The surface covered by the binder, an antibody Fv, spans helices, loops and adjoining strand residues of an HMA domain-containing protein from Brachyspira. All structures and outcomes here are computational predictions, untested by experiment.

Target sequence, possibly one domain of the protein: MKNVTIKIKGMGCQNCVKAVTEELSALDGVSKVNVSLENACAEVEYDESKVSTDKMLDTIKELEYEPSL

Starting design: VH: EVQLVESGGGLVQPGGSLRLSCAASGFTIYNYNMHWVRQAPGKGLEWVAYIFTKEGDTYYADSVKGRFTISADTSKNTAYLQMNSLRAEDTAVYYCARNADEEELGEYSSPYFLYWGQGTLVTVSS VL: DIQMTQSPSSLSASVGDRVTITCRASQSISDYLAWYQQKPGKAPKLLIYSASYLLSGVPSRFSGSRSGTDFTLTISSLQPEDFATYYCQQSRTRSLTFGQGTKVEIK

Backbone model:
Amino acid sequence: MKNVTIKIKGMGCQNCVKAVTEELSALDGVSKVNVSLENACAEVEYDESKVSTDKMLDTIKELEYEPSL
Amino acid sequence: EVQLVESGGGLVQPGGSLRLSCAASGFTIYNYNMHWVRQAPGKGLEWVAYIFTKEGDTYYADSVKGRFTISADTSKNTAYLQMNSLRAEDTAVYYCARNADEEELGEYSSPYFLYWGQGTLVTVSS
Amino acid sequence: DIQMTQSPSSLSASVGDRVTITCRASQSISDYLAWYQQKPGKAPKLLIYSASYLLSGVPSRFSGSRSGTDFTLTISSLQPEDFATYYCQQSRTRSLTFGQGTKVEIK
Repeated sequence: MKNVTIKIKGMGCQNCVKAVTEELSALDGVSKVNVSLENACAEVEYDESKVSTDKMLDTIKELEYEPSL
Repeated sequence: EVQLVESGGGLVQPGGSLRLSCAASGFTIYNYNMHWVRQAPGKGLEWVAYIFTKEGDTYYADSVKGRFTISADTSKNTAYLQMNSLRAEDTAVYYCARNADEEELGEYSSPYFLYWGQGTLVTVSS
Repeated sequence: DIQMTQSPSSLSASVGDRVTITCRASQSISDYLAWYQQKPGKAPKLLIYSASYLLSGVPSRFSGSRSGTDFTLTISSLQPEDFATYYCQQSRTRSLTFGQGTKVEIK
């Protein structure tokens, strides 16, 4: 299991937090997601053999937010 | 009582500019996403932009990006839409709307528009 | 952008009829969908949020459901005050998208 912090630009509303949390949590291999509006980031615990950080970034981009590592 | 009152609509020539205001009462706009949604005569609803003043976050529909600027003045509890380079297709009634919060809809407080103003008409015509 | 396709564009119905309006998303939007009612010259009014939750004060004859990317608004027994235009709206993405509307008219 690995941990990553993903910075998310444009996440300035409560629905963003919920949507990002649900979409990252639905990825196979993600075990824990903590999305912080105050810190503009998502903290993700994941199995690196099942899911990549690139997939997480793509998932957030599909919601039209601006993620980075 | 939550109220939103739009003003500033009118007739403007193509290429012109107009500034719309949305005066809010019954809540502090600083803590909410404030949206503009427009409706061309006889047509459906089109989301235009939002601002979340607390975080300085703004986002625009592709149809208005680069031409419209959303802003807010918390001391006047008022949101604004500055519309530049206006085109005939911008002719619409412009509504100001506020998202619901967690106390209103619980954890389902997505940008669902619980409160709307009555709209202000913008006509872009030669 | 996510496209929201409503059907039908209009329908005619009588008081007491069961009315069904469908909204289809061009991709998955989970339950991030609202339904609005709009009468001529008035702002839209929220009816249903999160696909199936009825806003407090909205009559229980209104209901919403989801099957995959298809969303349905149902009015179990149409009343005179229900003649209006209905819109769906997705809120999964940062940009928001409305369906084109369904006008419900008196037969």

Binder residues are marked VH or VL and numbered sequentially along each chain, not by an antibody scheme. Unmarked residues belong to the target.

## Mutant 1: CDR-L1 and CDR-L3

VL p.Tyr32Phe/p.Ser95Arg ranked better than the starting design. At VL 32, the ring lost its hydrogen bond to Glu22 but stayed against Lys18 and Ala19 and also met Asn15. At VL 95, hydrogen bonding to Glu64 gave way to packing and a salt bridge with that carboxylate. Elsewhere, VH Tyr59 gained a hydrogen bond to Glu64. This comparison could not separate the edits, and both were carried forward in the current lead.

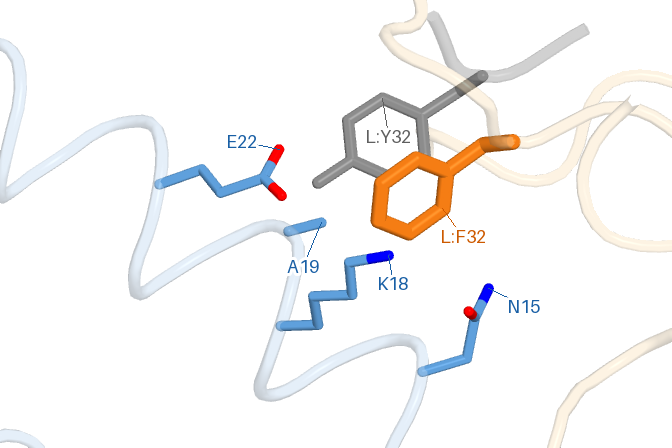
VL p.Tyr32Phe, with the old side chain in gray, the new one in orange, and target Asn15, Lys18, Ala19 and Glu22 in blue. Here and below, any dashes link polar atoms that lie close in one sampled model; the text counts only contacts that most of the models share.

## Mutant 2: CDR-L3

VL p.Thr93Asp was predicted to destabilize the complex greatly. The threonine had rested against Leu63, whereas the mutant could not be placed reliably. A carboxylate may be poorly tolerated beside a hydrophobic leucine flanked by Glu62 and Glu64.

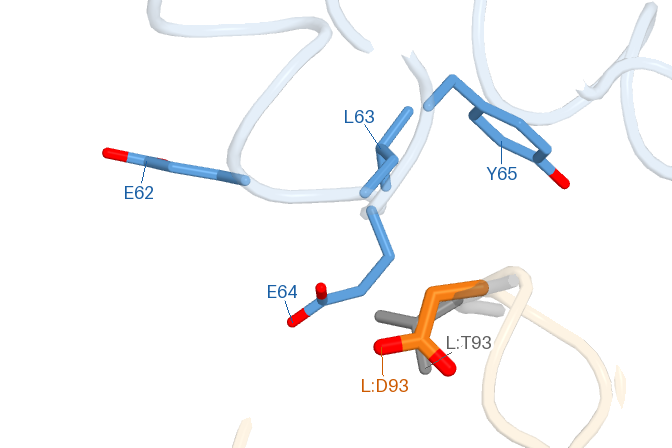
VL p.Thr93Asp with target Glu62, Leu63, Glu64 and Tyr65.

## Mutant 3: CDR-L3

VL p.Ser91Thr came out behind the current lead in the prediction. The serine had hydrogen-bonded to Asn15, and the threonine did so through its backbone. VH Ser109 lost its main-chain bond to Gln14, and VL Asp31 its salt bridge to Lys18. The added methyl group may have shifted neighbouring loops, at a cost that new packing elsewhere did not repay.

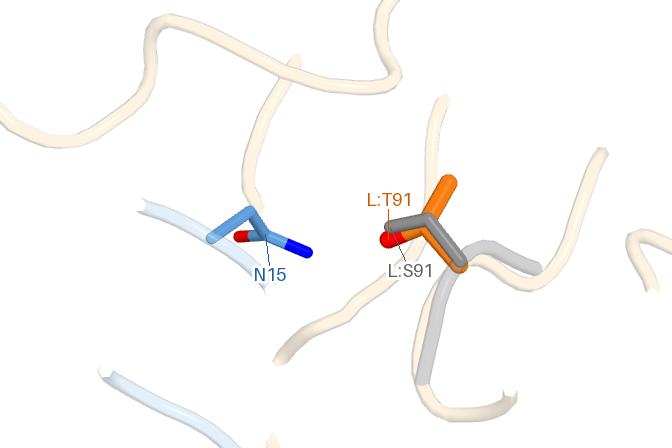
VL p.Ser91Thr beside target Asn15.

## Mutant 4: CDR-L3

Predicted affinity decreased with VL p.Arg95Ala. Alanine offered Glu64 only a backbone hydrogen bond in place of the arginine's packing and salt bridge, and the bond from VH Tyr59 to Glu64 also disappeared. This suggested that a long, positive side chain suited this acidic spot, and the arginine was retained.

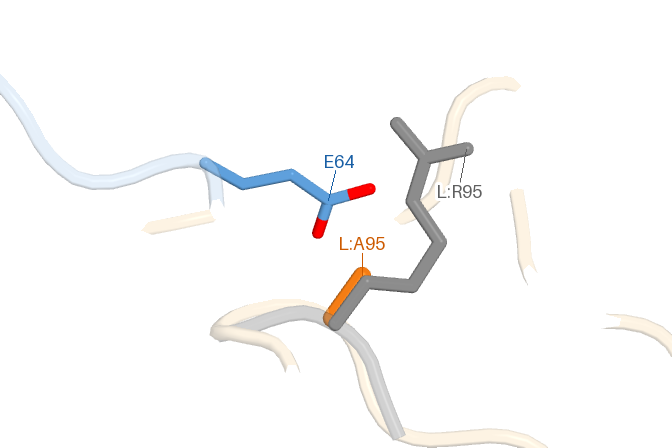
VL p.Arg95Ala beside target Glu64.

## Mutant 5: CDR-H3

VH p.Ser110Gly was superior by the score and joined the current lead. The serine had lain against Asn15, while glycine only grazed Cys13 and Asn15. VH Glu102 now packed against Gln14 and hydrogen-bonded to it, replacing contacts from VH Tyr108 and VH Ser109, although the VL Asp31 salt bridge to Lys18 was lost. Glycine's small size and backbone freedom may have let the loop settle more favorably.

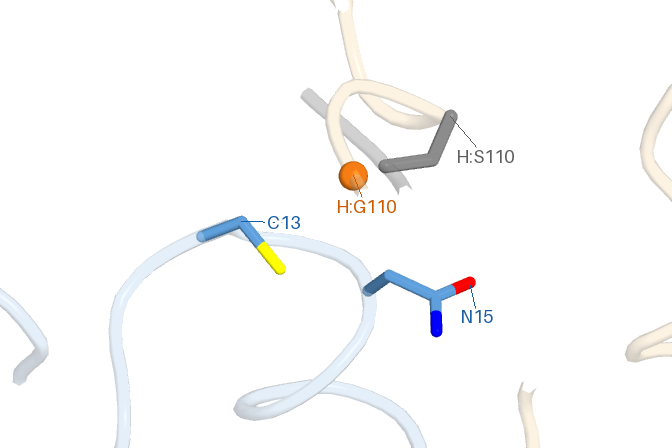
VH p.Ser110Gly with target Cys13 and Asn15.

## Mutant 6: CDR-L3

VL p.Arg92Ser ranked far worse than the current lead. The arginine had packed against Ala19 and Glu23 and formed salt bridges with Glu22 and Glu23. Serine made only marginal contact with Ala19 and Leu63, and was probably too short to engage the acidic face of the helix.

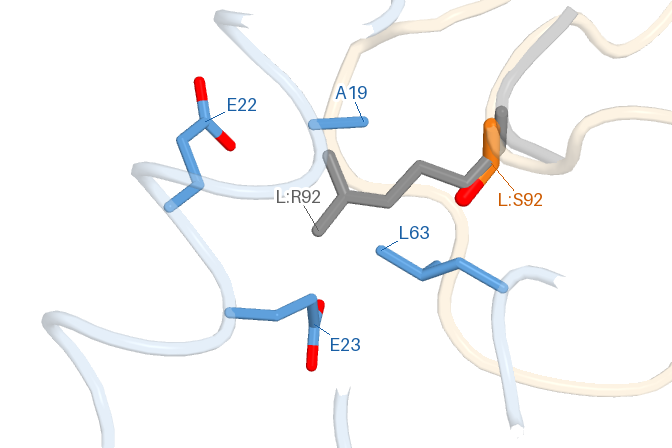
VL p.Arg92Ser with target Ala19, Glu22, Glu23 and Leu63.

## Mutant 7: CDR-L1

The reversion VL p.Phe32Tyr was inferior by the score. Either ring covered Asn15, Lys18, Ala19 and Glu22, and tyrosine added hydrogen bonds to Glu22 and the Ala19 backbone. However, VL Ser30 lost its bond to Glu22, and VL Arg92 its packing against Ala19. The hydroxyl thus seemed to compete with its neighbours for partners, and phenylalanine stayed.

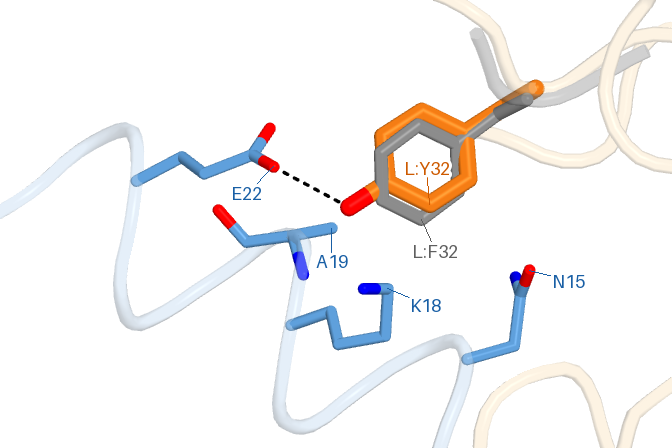
VL p.Phe32Tyr with target Asn15, Lys18, Ala19 and Glu22.

## Mutant 8: CDR-H3 and CDR-L1

With VH p.Pro111Arg/VL p.Phe32Tyr, predicted affinity decreased sharply. The proline had packed against Asn15, whereas arginine reached Cys13 and hydrogen-bonded to the Gly10 backbone. The tyrosine repeated its earlier exchange of contacts and no longer lay against Lys18, while VH Tyr59 lost its bond to Glu64. The deficit exceeded that of tyrosine alone, suggesting that the proline's packing or rigidity mattered.

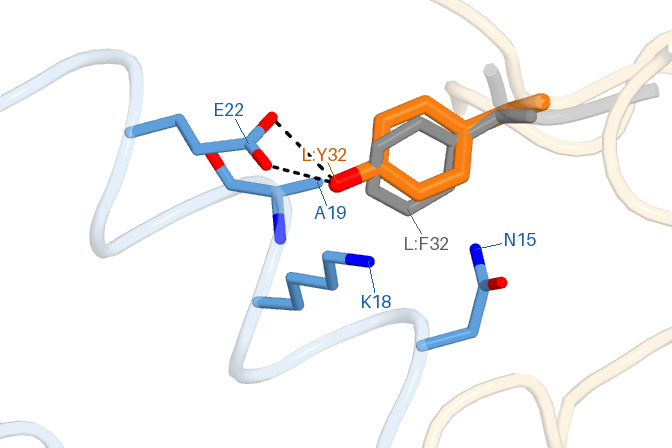
The VL p.Phe32Tyr edit among target Asn15, Lys18, Ala19 and Glu22.

## Mutant 9: CDR-H3 and CDR-L3

VH p.Asn99Thr/VL p.Ser91Lys came out far behind in the prediction. Beforehand, VH Asn99 had made no persistent target contact, and VL Ser91 had formed a backbone hydrogen bond to Asn15. The mutant yielded no dependable arrangement of the complex, so contacts could not explain the result or assign it to either edit.

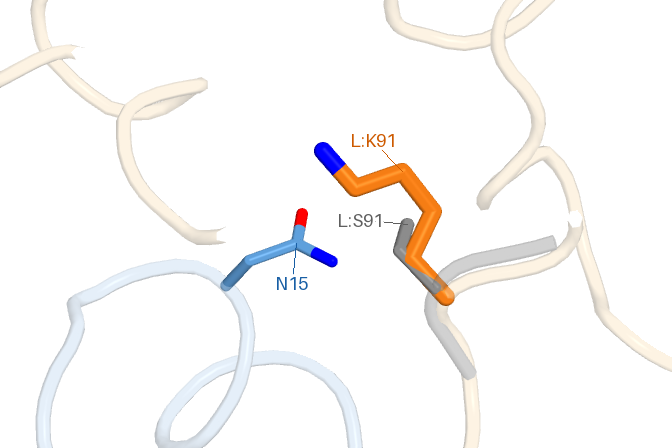
VL p.Ser91Lys beside target Asn15.

## Mutant 10: CDR-H2 and CDR-H3

The pair VH p.Tyr59Asn/p.Gly110Glu was predicted to destabilize the complex severely. Asparagine at VH 59 gave up the tyrosine's packing and hydrogen bond with Glu64. Glutamate at VH 110 gained packing against Cys13 and Asn15 and a backbone bond to Asn15, but VH Glu102 released Gln14 and VH Ser109 lost its main-chain bond to Asn15. Either the loss at Glu64 or the rearranged loop, or both, could have been responsible.

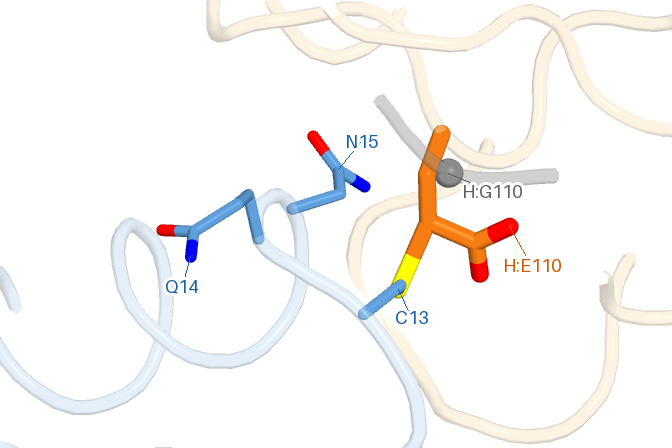
VH p.Gly110Glu with target Cys13, Gln14 and Asn15.

## Mutant 11: CDR-H2

Predicted affinity increased with VH p.Phe52Asn, and this mutant became the current lead. The phenylalanine had rested on Gly12, which the asparagine scarcely reached. VH Asp57 also left Gly10 and came near the like-charged Glu66. These contacts did not account for the gain, although the aromatic ring was evidently dispensable.

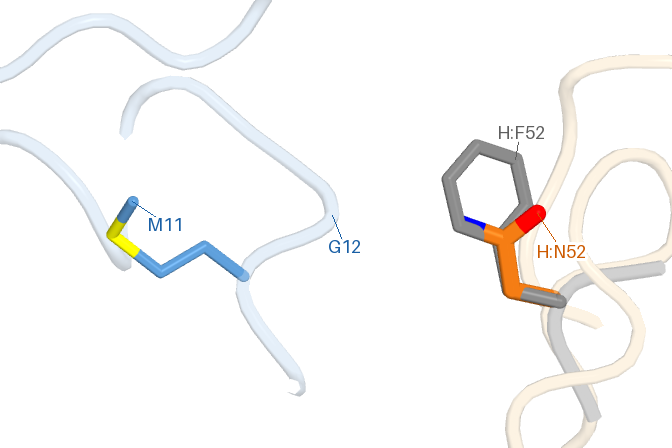
VH p.Phe52Asn with target Met11 and Gly12.

## Mutant 12: CDR-L1

On this new background, VL p.Phe32Tyr again ranked worse. Tyrosine bonded to Glu22 and the Ala19 backbone as before, while VL Ser30 and VL Arg92 lost their respective contacts with those residues. The repetition supported the inference that the hydroxyl displaced more than it contributed.

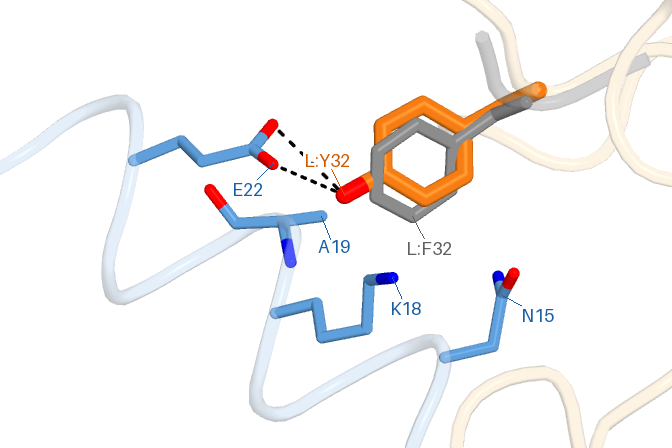
Target Asn15, Lys18, Ala19 and Glu22 around VL p.Phe32Tyr.

## Mutant 13: CDR-H3 and CDR-L1

VH p.Glu107Pro/VL p.Phe32Tyr was far inferior by the score. The glutamate had packed against Lys18 and paired with its charge, whereas proline merely brushed Gln14, Asn15 and Lys18. The tyrosine behaved as it had alone, so the additional penalty plausibly came from the missing salt bridge or from proline constraining the loop.

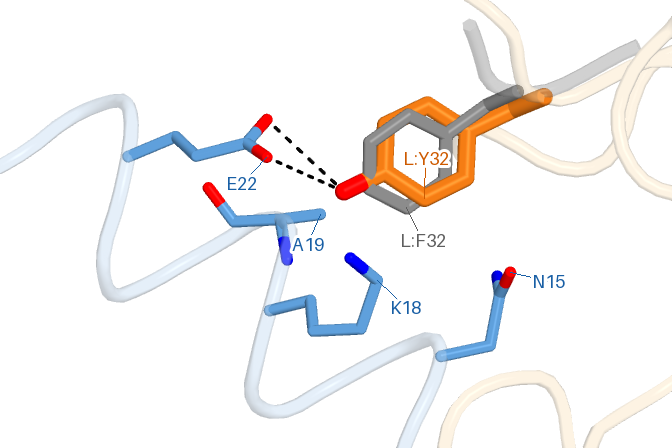
VL p.Phe32Tyr shown against target Asn15, Lys18, Ala19 and Glu22.

## Mutant 14: CDR-H3

A large decrease in predicted affinity followed VH p.Ser109Ile. The serine's main-chain hydrogen bond with Asn15 was reduced to a glancing contact. VH Glu102 also lost its bond to Gln14, and VH Glu107 its salt bridge to Lys18, although VH Asn52 gained a bond to the Gly12 backbone. The bulky, β-branched side chain probably distorted the loop.

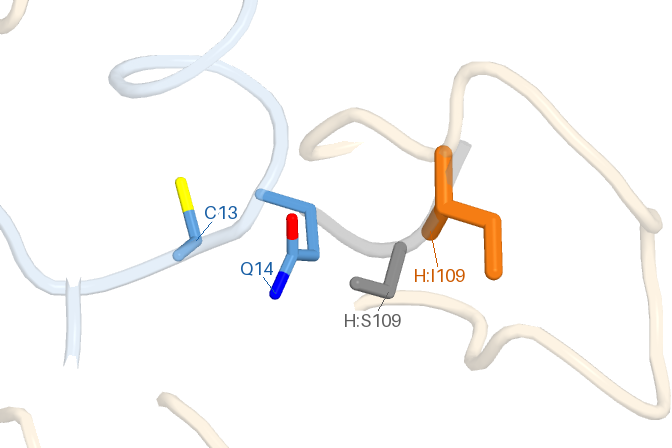
VH p.Ser109Ile with target Cys13 and Gln14.

## Mutant 15: CDR-L3

VL p.Arg92His ranked about level with the current lead and was not adopted. Histidine lacked the arginine's salt bridges to Glu22 and Glu23, but hydrogen-bonded to Glu23 and packed against it and Leu63. Set beside the serine mutant, this suggested that reaching Glu23 with a sizeable polar side chain mattered more than a full positive charge.

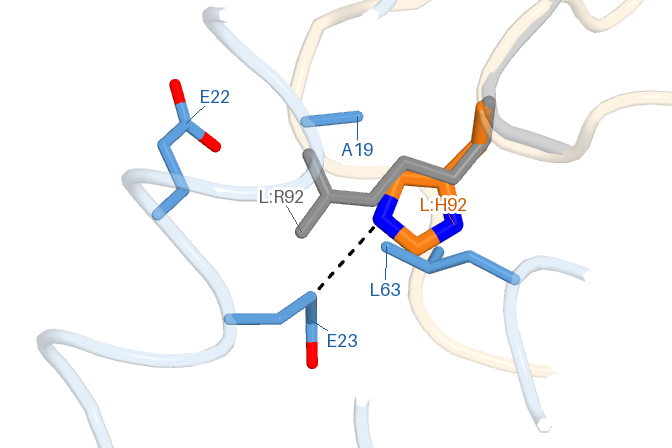
VL p.Arg92His with target Ala19, Glu22, Glu23 and Leu63.

## The resulting design and the target's preferences

The best design overall was mutant 11, which carried VH p.Phe52Asn/p.Ser110Gly and VL p.Tyr32Phe/p.Ser95Arg. It ranked far better than the start, and its interface was predicted with confidence.

Final design: VH: EVQLVESGGGLVQPGGSLRLSCAASGFTIYNYNMHWVRQAPGKGLEWVAYINTKEGDTYYADSVKGRFTISADTSKNTAYLQMNSLRAEDTAVYYCARNADEEELGEYSGPYFLYWGQGTLVTVSS VL: DIQMTQSPSSLSASVGDRVTITCRASQSISDFLAWYQQKPGKAPKLLIYSASYLLSGVPSRFSGSRSGTDFTLTISSLQPEDFATYYCQQSRTRRLTFGQGTKVEIK

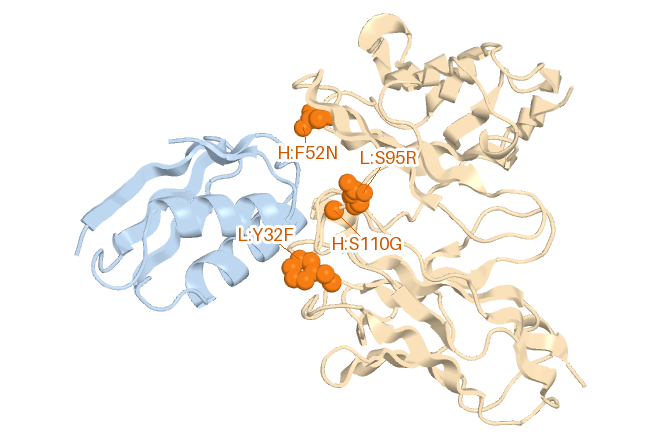
The whole final complex, with the target in pale blue, the binder in pale orange and the side chains that differ from the start as orange spheres.

Against the target's acidic residues, the predictions favored a largely basic CDR-L3. VL Arg95 paired with Glu64, supported by VH Tyr59, and either arginine or histidine at VL 92 engaged Glu23. VL Arg94, which was never varied, formed a salt bridge with Glu66 and a main-chain bond with Leu63. Neutral threonine was preferred at VL 93 beside Leu63, serine at VL 91 beside Asn15, and an aromatic ring without a hydroxyl at VL 32 over Lys18 and Ala19.

Around Gln14, Asn15 and Lys18, the favored CDR-H3 combined the compact run of VH Ser109, VH Gly110 and VH Pro111 with glutamates at VH 102 for Gln14 and VH 107 for Lys18. At VH 52, near Gly12, asparagine was preferred to phenylalanine.

The predictions argued against aspartate at VL 93, very short side chains at VL 92 or VL 95, tyrosine at VL 32, and β-branched residues at VL 91 or VH 109. Replacing VH Tyr59, VH Glu107 or VH Pro111 also appeared costly, though each was tested only alongside another edit. More generally, a new hydrogen bond did not ensure a predicted gain when neighbouring residues lost their own contacts.